The target was a DUF538 domain-containing protein from the sedge subfamily Cyperoideae, possibly a single domain of the full protein.

Target sequence: MAQLIESNRAGAEVFTGHNVCKQKTVDILAQNHLPRALLSVGDIEELGYNRSSGFLWIKSKKDSTHSFKKIGKTVSYAKEVTAFVHDKKMTNLSGVKVKELMIWIPLSGMAIEDPEGKKLSFSTAVGAGKTFAVDAFDE

Starting binder, a 67-residue helical miniprotein: QSKAEMEEYAAIIAEYAAAQGEEGLSDLIAETERAYRQSRREGNYDLAEVYEDMLRDMRAHLRRLQQ

Structure prediction before any mutation:
Amino acid sequence: MAQLIESNRAGAEVFTGHNVCKQKTVDILAQNHLPRALLSVGDIEELGYNRSSGFLWIKSKKDSTHSFKKIGKTVSYAKEVTAFVHDKKMTNLSGVKVKELMIWIPLSGMAIEDPEGKKLSFSTAVGAGKTFAVDAFDE
Amino acid sequence: QSKAEMEEYAAIIAEYAAAQGEEGLSDLIAETERAYRQSRREGNYDLAEVYEDMLRDMRAHLRRLQQ
């Protein structure tokens, strides 16, 4: 994980400070047609984004959680969150878990793959997980 | 939540559990045991049954890893 950040740091835009990093994260997700709240990490210290590779990293002070109230799910973010962010999907997602039946399950990706762009799926390392309406992630 | 919905989520957890090694699976079993006891304390016996089925399968998998 840290090795992937180091290899993508050259050529990346790097930001510091929670408010700046939060806004840039929102902008990057929106530019890739993903719901703005998907990476609602707390106490962000650093955000990096390499536009040529799509690689994004978020470093934070401590683990944090976020509730997606419209789908009834709680998601946790580790101190290091990484992903490749592309149009309508995140792949190789690390540092994000969803709580299922009171058990934390790591996510490997999120994607909007239906032709109408109305459904977003969570996926795990062994396959796709649950699918939800895209507008359920509006806050 | 309906029992069918709970079982759908349990299938997602089962796929995750099948990919774990001995240490990861042991940690997951401990977490699931806590959740099982909590569901019984709250009187949610449908959910407790789902956890019980999950634990049976996880423990069988752990035994295979330890052979």

The site on the target ran from Glu100 to Pro106, through strand segments joined by a loop at Leu101 and Met102. It also took in strand residues Lys73, Thr124, Gly129 and Lys130, and Val126 in a loop. All structures and binding outcomes here were computed, not measured.

## Tyr9 to Leu

On a quick pass, swapping binder Tyr9 to Leu seemed to help predicted binding. The starting binder could not be placed reliably on the target, whereas Leu9, in helix 1, settled against target Glu100, Leu101 and Lys130. A compact aliphatic side chain probably suited that leucine and the carbon stems of the charged residues. This candidate became the running best.

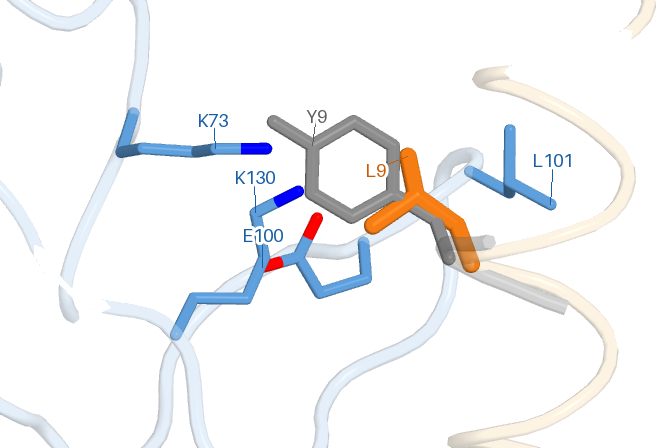
Tyr9 to Leu near target Glu100, Leu101 and Lys130, with the old side chain gray, the new one orange and target residues blue. Each close-up shows one of several predicted models, with close polar atoms joined by dashes; a bond that most other predictions lack is treated as absent in the text.

## Glu31 to Asp

Predicted binding with Glu31 to Asp held about level. In helix 2, Glu31 had lain against target Ile103 and hydrogen-bonded to the backbone of target Trp104, while the shorter Asp made no lasting contact. The contacts did not explain why that loss cost so little. The running best kept Glu31.

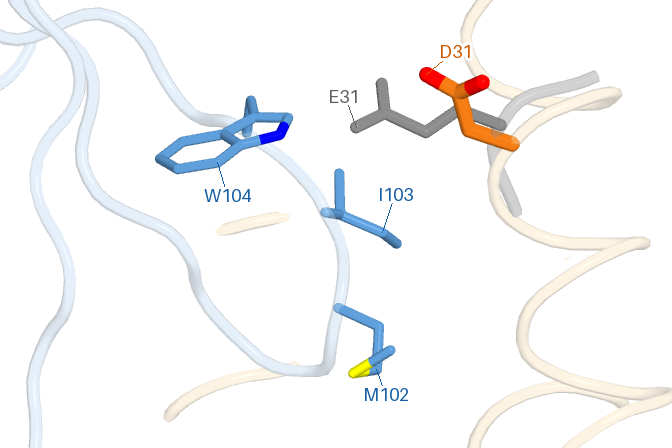
Glu31 to Asp beside target Met102, Ile103 and Trp104.

## Leu9 to Phe

Once Leu9 was swapped to Phe, the modelled interaction weakened. Phe met the same target residues as Leu, but binder Ile12 left target Lys130, while binder Gln38 and Tyr51 reached target Met102 and Ile103, respectively. With Tyr also poorer here, an aromatic ring probably fitted awkwardly. Leu9 stayed.

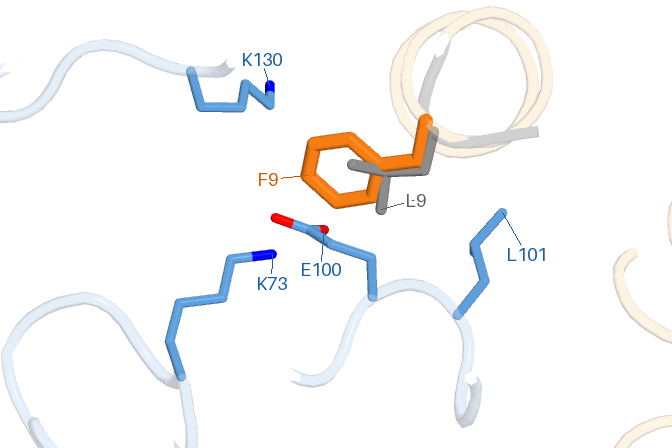
Leu9 to Phe with target Lys73, Glu100, Leu101 and Lys130.

## Tyr51 to Leu

All told, the Tyr51 to Leu candidate was predicted to bind far more strongly. Tyr51, in helix 3, had rested on target Leu101 and hydrogen-bonded to its backbone; Leu only grazed Leu101 and Ile103. However, binder Glu31, Gln38 and Leu47 gained packing against target Trp104, Met102 and Leu101, respectively, although helix 1 gave up contacts with target Ile103 and Ile105. Removing the ring may have let the binder seat better around the loop. Leu51 was carried forward.

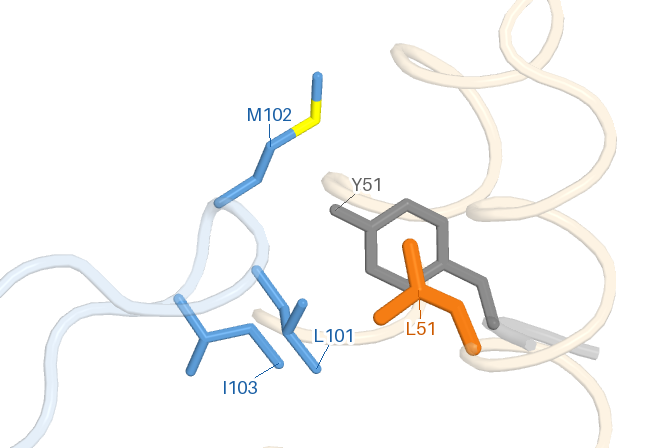
Tyr51 to Leu facing target Leu101, Met102 and Ile103.

## Glu15 to Ala, Glu31 to Gln and Glu42 to Phe

At first look, Glu15 to Ala, Glu31 to Gln and Glu42 to Phe together helped computed binding. Gln31 retained the contact with target Ile103 and the bond to the Trp104 backbone, though not the packing on Trp104. Positions 15 and 42 made glancing contact at most, before or after, and binder Tyr16 regained target Ile105. Shedding negative charge may have helped, but no single swap could be credited. All three entered the running best.

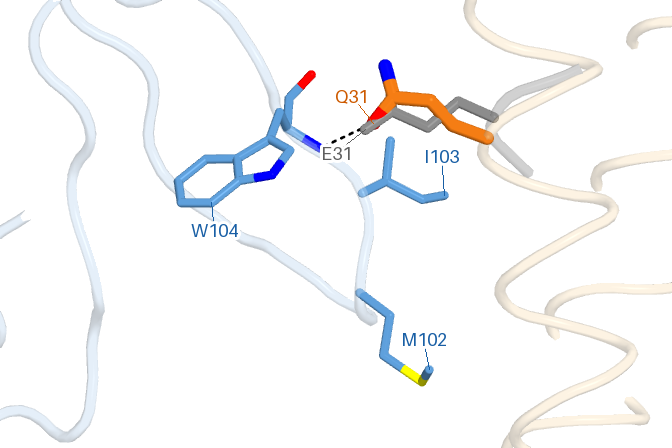
Glu31 to Gln alongside target Met102, Ile103 and Trp104.

## Leu28 to Ile

Modelled binding with Leu28 to Ile stayed much the same. Leu28, in helix 2, had only brushed target Ile103 and Ile105, and Ile made no consistent contact, so there was probably little to lose. The swap was not kept.

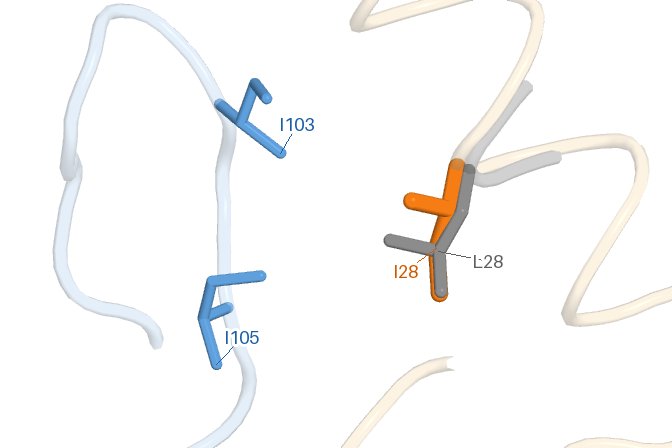
Leu28 to Ile near target Ile103 and Ile105.

## Met6 to Phe, Ala10 to Ile and Ile12 to Asp

Once Met6 to Phe, Ala10 to Ile and Ile12 to Asp were introduced in helix 1, the predicted interaction weakened sharply. Positions 6 and 10 met target Leu101 much as before. Asp12 replaced packing on target Lys130 with a salt bridge, but sat near the like charge of target Glu100, and binder Leu9 lost Lys130. Repulsion was a plausible cause, though not isolated. None was retained.

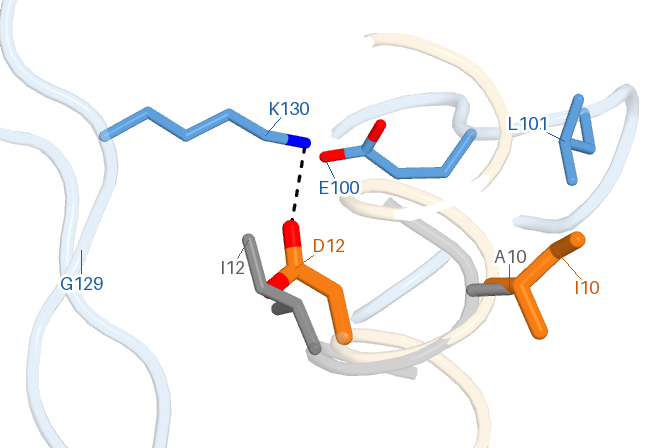
Ile12 to Asp and Ala10 to Ile with target Glu100, Leu101 and Lys130.

## Gln31 to Ile

Overall, the Gln31 to Ile candidate was expected to bind far more weakly. Ile still leaned on target Ile103, but its side chain could not hydrogen-bond to the Trp104 backbone. Since Asp had earlier lost that bond harmlessly, the trouble may have included placing a branched, nonpolar group beside polar backbone. Gln31 stayed.

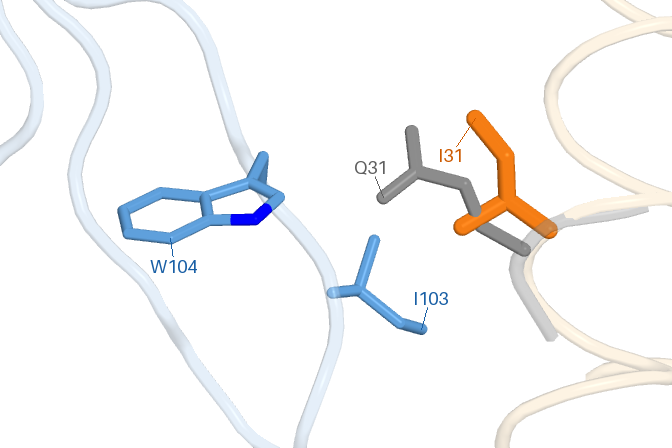
Gln31 to Ile beside target Ile103 and Trp104.

## Gln31 to Glu, Ala35 to Phe and Arg41 to Glu

A quick pass on Gln31 to Glu, Ala35 to Phe and Arg41 to Glu showed a large drop in predicted binding. Ala35 had sat against target Met102, and Phe also reached Ile103, but binder Glu31 disengaged, Gln38 lost target Met102 and Leu47 lost target Leu101. Position 41 made no stable contact either way. Glu31 had engaged the target in earlier designs, so the bulky Phe may have pried helix 2 away, though added negative charge could also have mattered. The set was discarded.

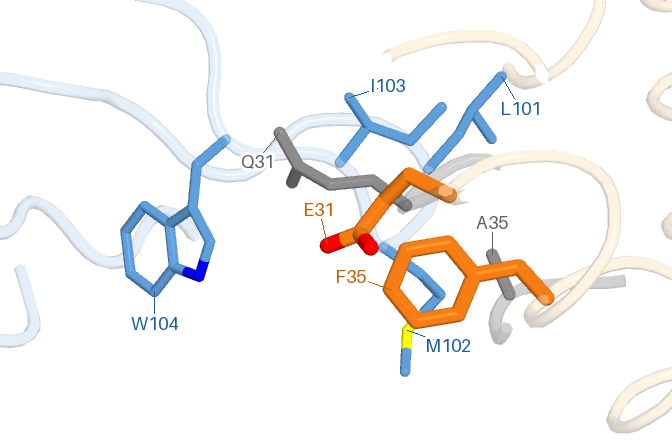
Ala35 to Phe and Gln31 to Glu along target Leu101 through Trp104.

## Thr32 to Trp

Computed binding with Thr32 to Trp worsened greatly. Both side chains contacted target Ile103, but the salt bridge from binder Glu8 to target Lys130 disappeared. Accommodating an indole on helix 2 may have shifted the whole binder. Thr32 remained.

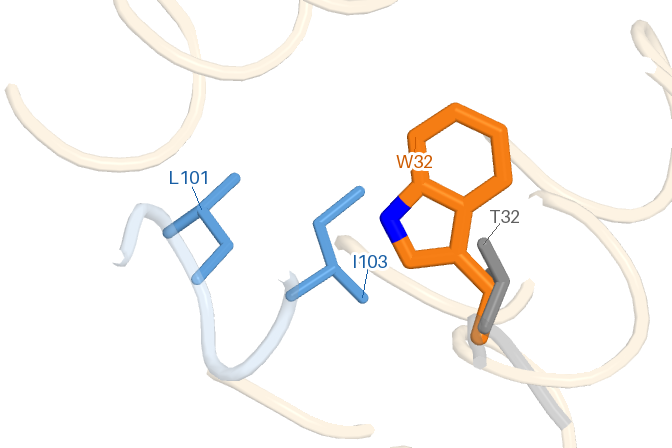
Thr32 to Trp near target Leu101 and Ile103.

## Gln31 to Lys

Once Gln31 was swapped to Lys, the predicted interaction became far weaker. Gln had engaged target Ile103 and the Trp104 backbone, whereas this candidate had no reliable placement from which to read contacts. A long, positively charged side chain was presumably a poor substitute for the amide. Gln31 was kept.

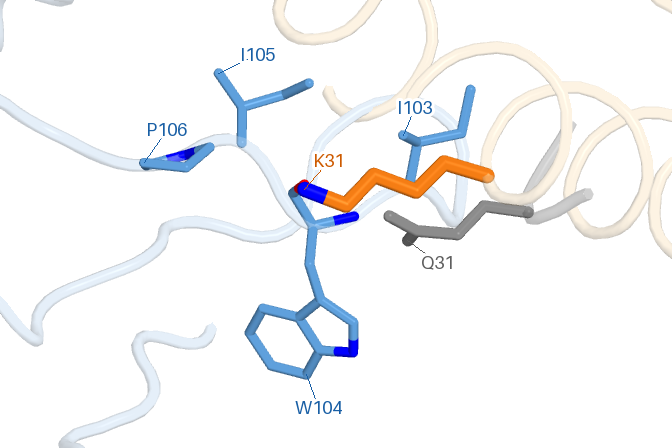
Gln31 to Lys, laid onto the earlier design's pose, beside target Ile103 through Pro106.

## Tyr16 to Glu

On balance, the Tyr16 to Glu candidate was predicted to bind more weakly. Tyr16 had covered target Ile105 and Pro106; Glu kept only Pro106. The rest of helix 1 gained packing on target Ile103 and Val126 but lost contacts with Glu100 and Lys130. A carboxylate probably suited this nonpolar patch poorly, and Tyr16 stayed.

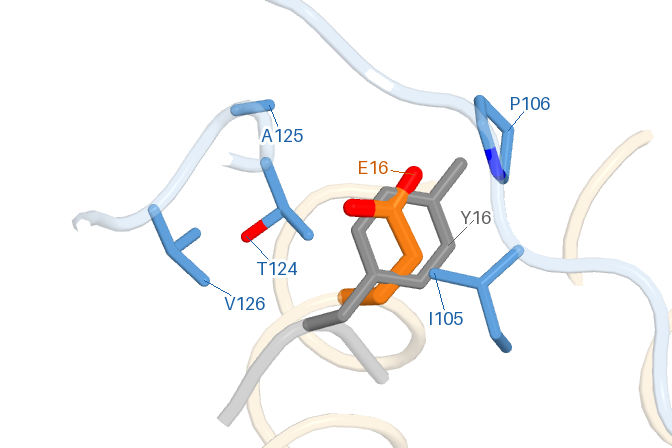
Tyr16 to Glu with target Ile105, Pro106, Thr124 and Val126.

## Leu51 to Val

At first look, Leu51 to Val seemed neutral for modelled binding. Val still grazed target Leu101, though no longer Ile103. That fitted the idea that this position mainly needed to leave room. The running best retained Leu51.

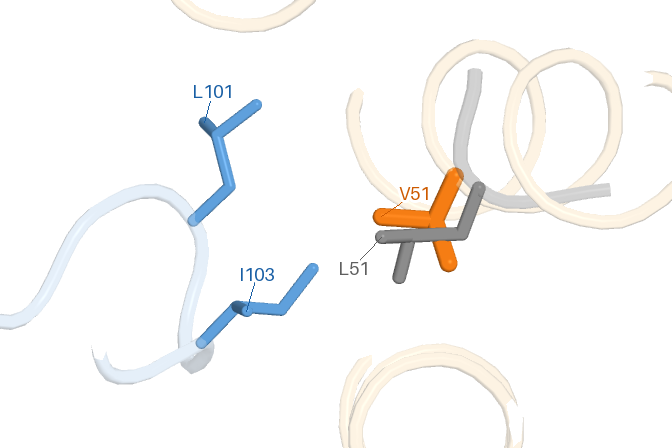
Leu51 to Val facing target Leu101 and Ile103.

## Glu8 to Trp, Ala10 to Ile and Tyr16 to Phe

Predicted binding with Glu8 to Trp, Ala10 to Ile and Tyr16 to Phe fell steeply. Trp8 lay across target Ala128, Gly129 and Lys130, and binder Glu5 took over the salt bridge. Position 10 still only skimmed target Leu101, while Phe16 kept target Pro106 but lost Ile105. Binder Ile13 moved from target Glu100 to Ile103, and binder Ile12 and Gln31 lost their packing. The interface seemed to have shifted, but no one swap could be blamed. All were dropped.

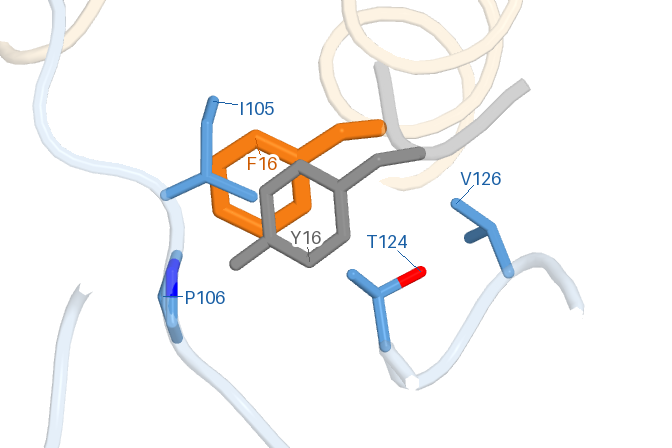
Tyr16 to Phe near target Ile105, Pro106, Thr124 and Val126.

## Ile12 to Trp

Once Ile12 to Trp was introduced, the computed interaction persisted at about the same strength. Ile had rested on target Lys130; Trp instead reached Val98, Glu100, Ile105 and Thr124. Binder Tyr16 also gained target Thr124, but binder Glu8 lost its salt bridge. Gains and losses may have cancelled, and Ile12 stayed.

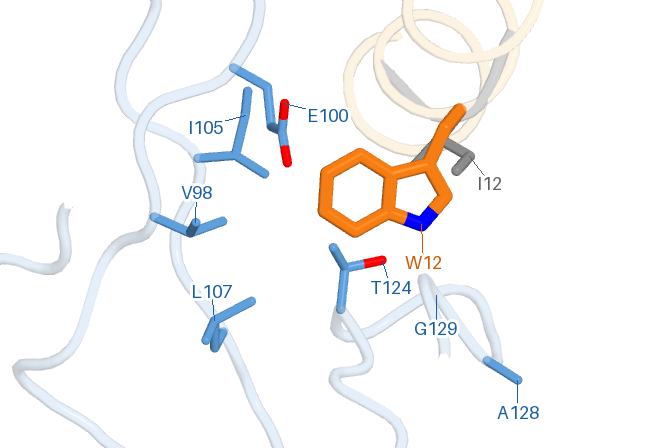
Ile12 to Trp among target Val98, Glu100, Ile105 and Thr124.

## Glu52 to Arg

All told, the Glu52 to Arg candidate was predicted to bind about as well as the running best. Neither side chain engaged the target consistently from helix 3, which probably made the charge reversal harmless. It was not adopted.

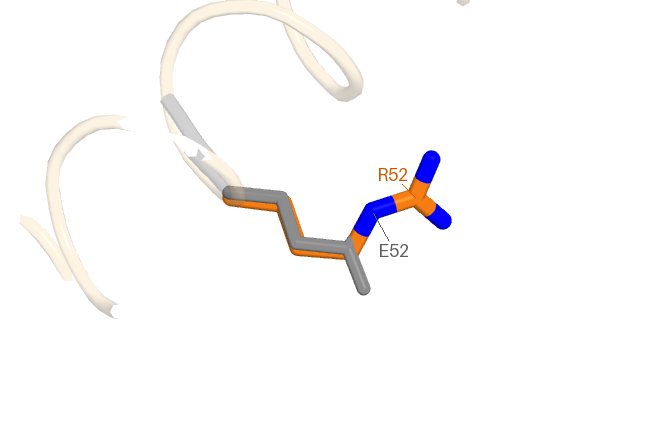
Glu52 to Arg, with no target residue close enough to be drawn.

## The best design and what the target favored

The best design overall came from the fifth candidate and carried Tyr9 to Leu, Glu15 to Ala, Glu31 to Gln, Glu42 to Phe and Tyr51 to Leu. Its predicted binding was far better than the starting binder's, with a confidently modelled interface.

Final sequence: QSKAEMEELAAIIAAYAAAQGEEGLSDLIAQTERAYRQSRRFGNYDLAEVLEDMLRDMRAHLRRLQQ

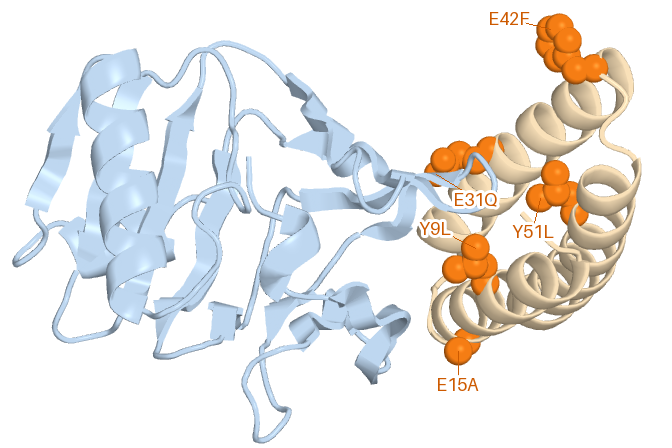
The final complex, with the target pale blue, the binder pale orange and side chains that differ from the start as orange spheres.

The predictions favored a largely nonpolar binder face around target Leu101, Met102, Ile103 and Ile105. Helix 1 supplied Met6, Leu9, Ile13 and Tyr16, with Ile12 and the acidic Glu8 meeting target Lys130. On helix 2, Gln31 bonded to the target backbone, Thr32 lay against target Ile103, and Ala35 and Gln38 met target Met102. Leu47 covered the target loop from helix 3.

Modelled binding was best served by aliphatic rather than aromatic side chains at binder positions 9 and 51, Tyr rather than Glu at 16, and Gln at 31, where acids were tolerated in earlier designs but Ile and Lys fared badly. The predictions also argued against Trp at 32 and, less certainly because those swaps came in groups, against bulk at 35 or an acid at 12 near target Glu100. Extra contacts from a larger side chain did not by themselves improve predicted binding; how the rest of the binder sat appeared to matter more.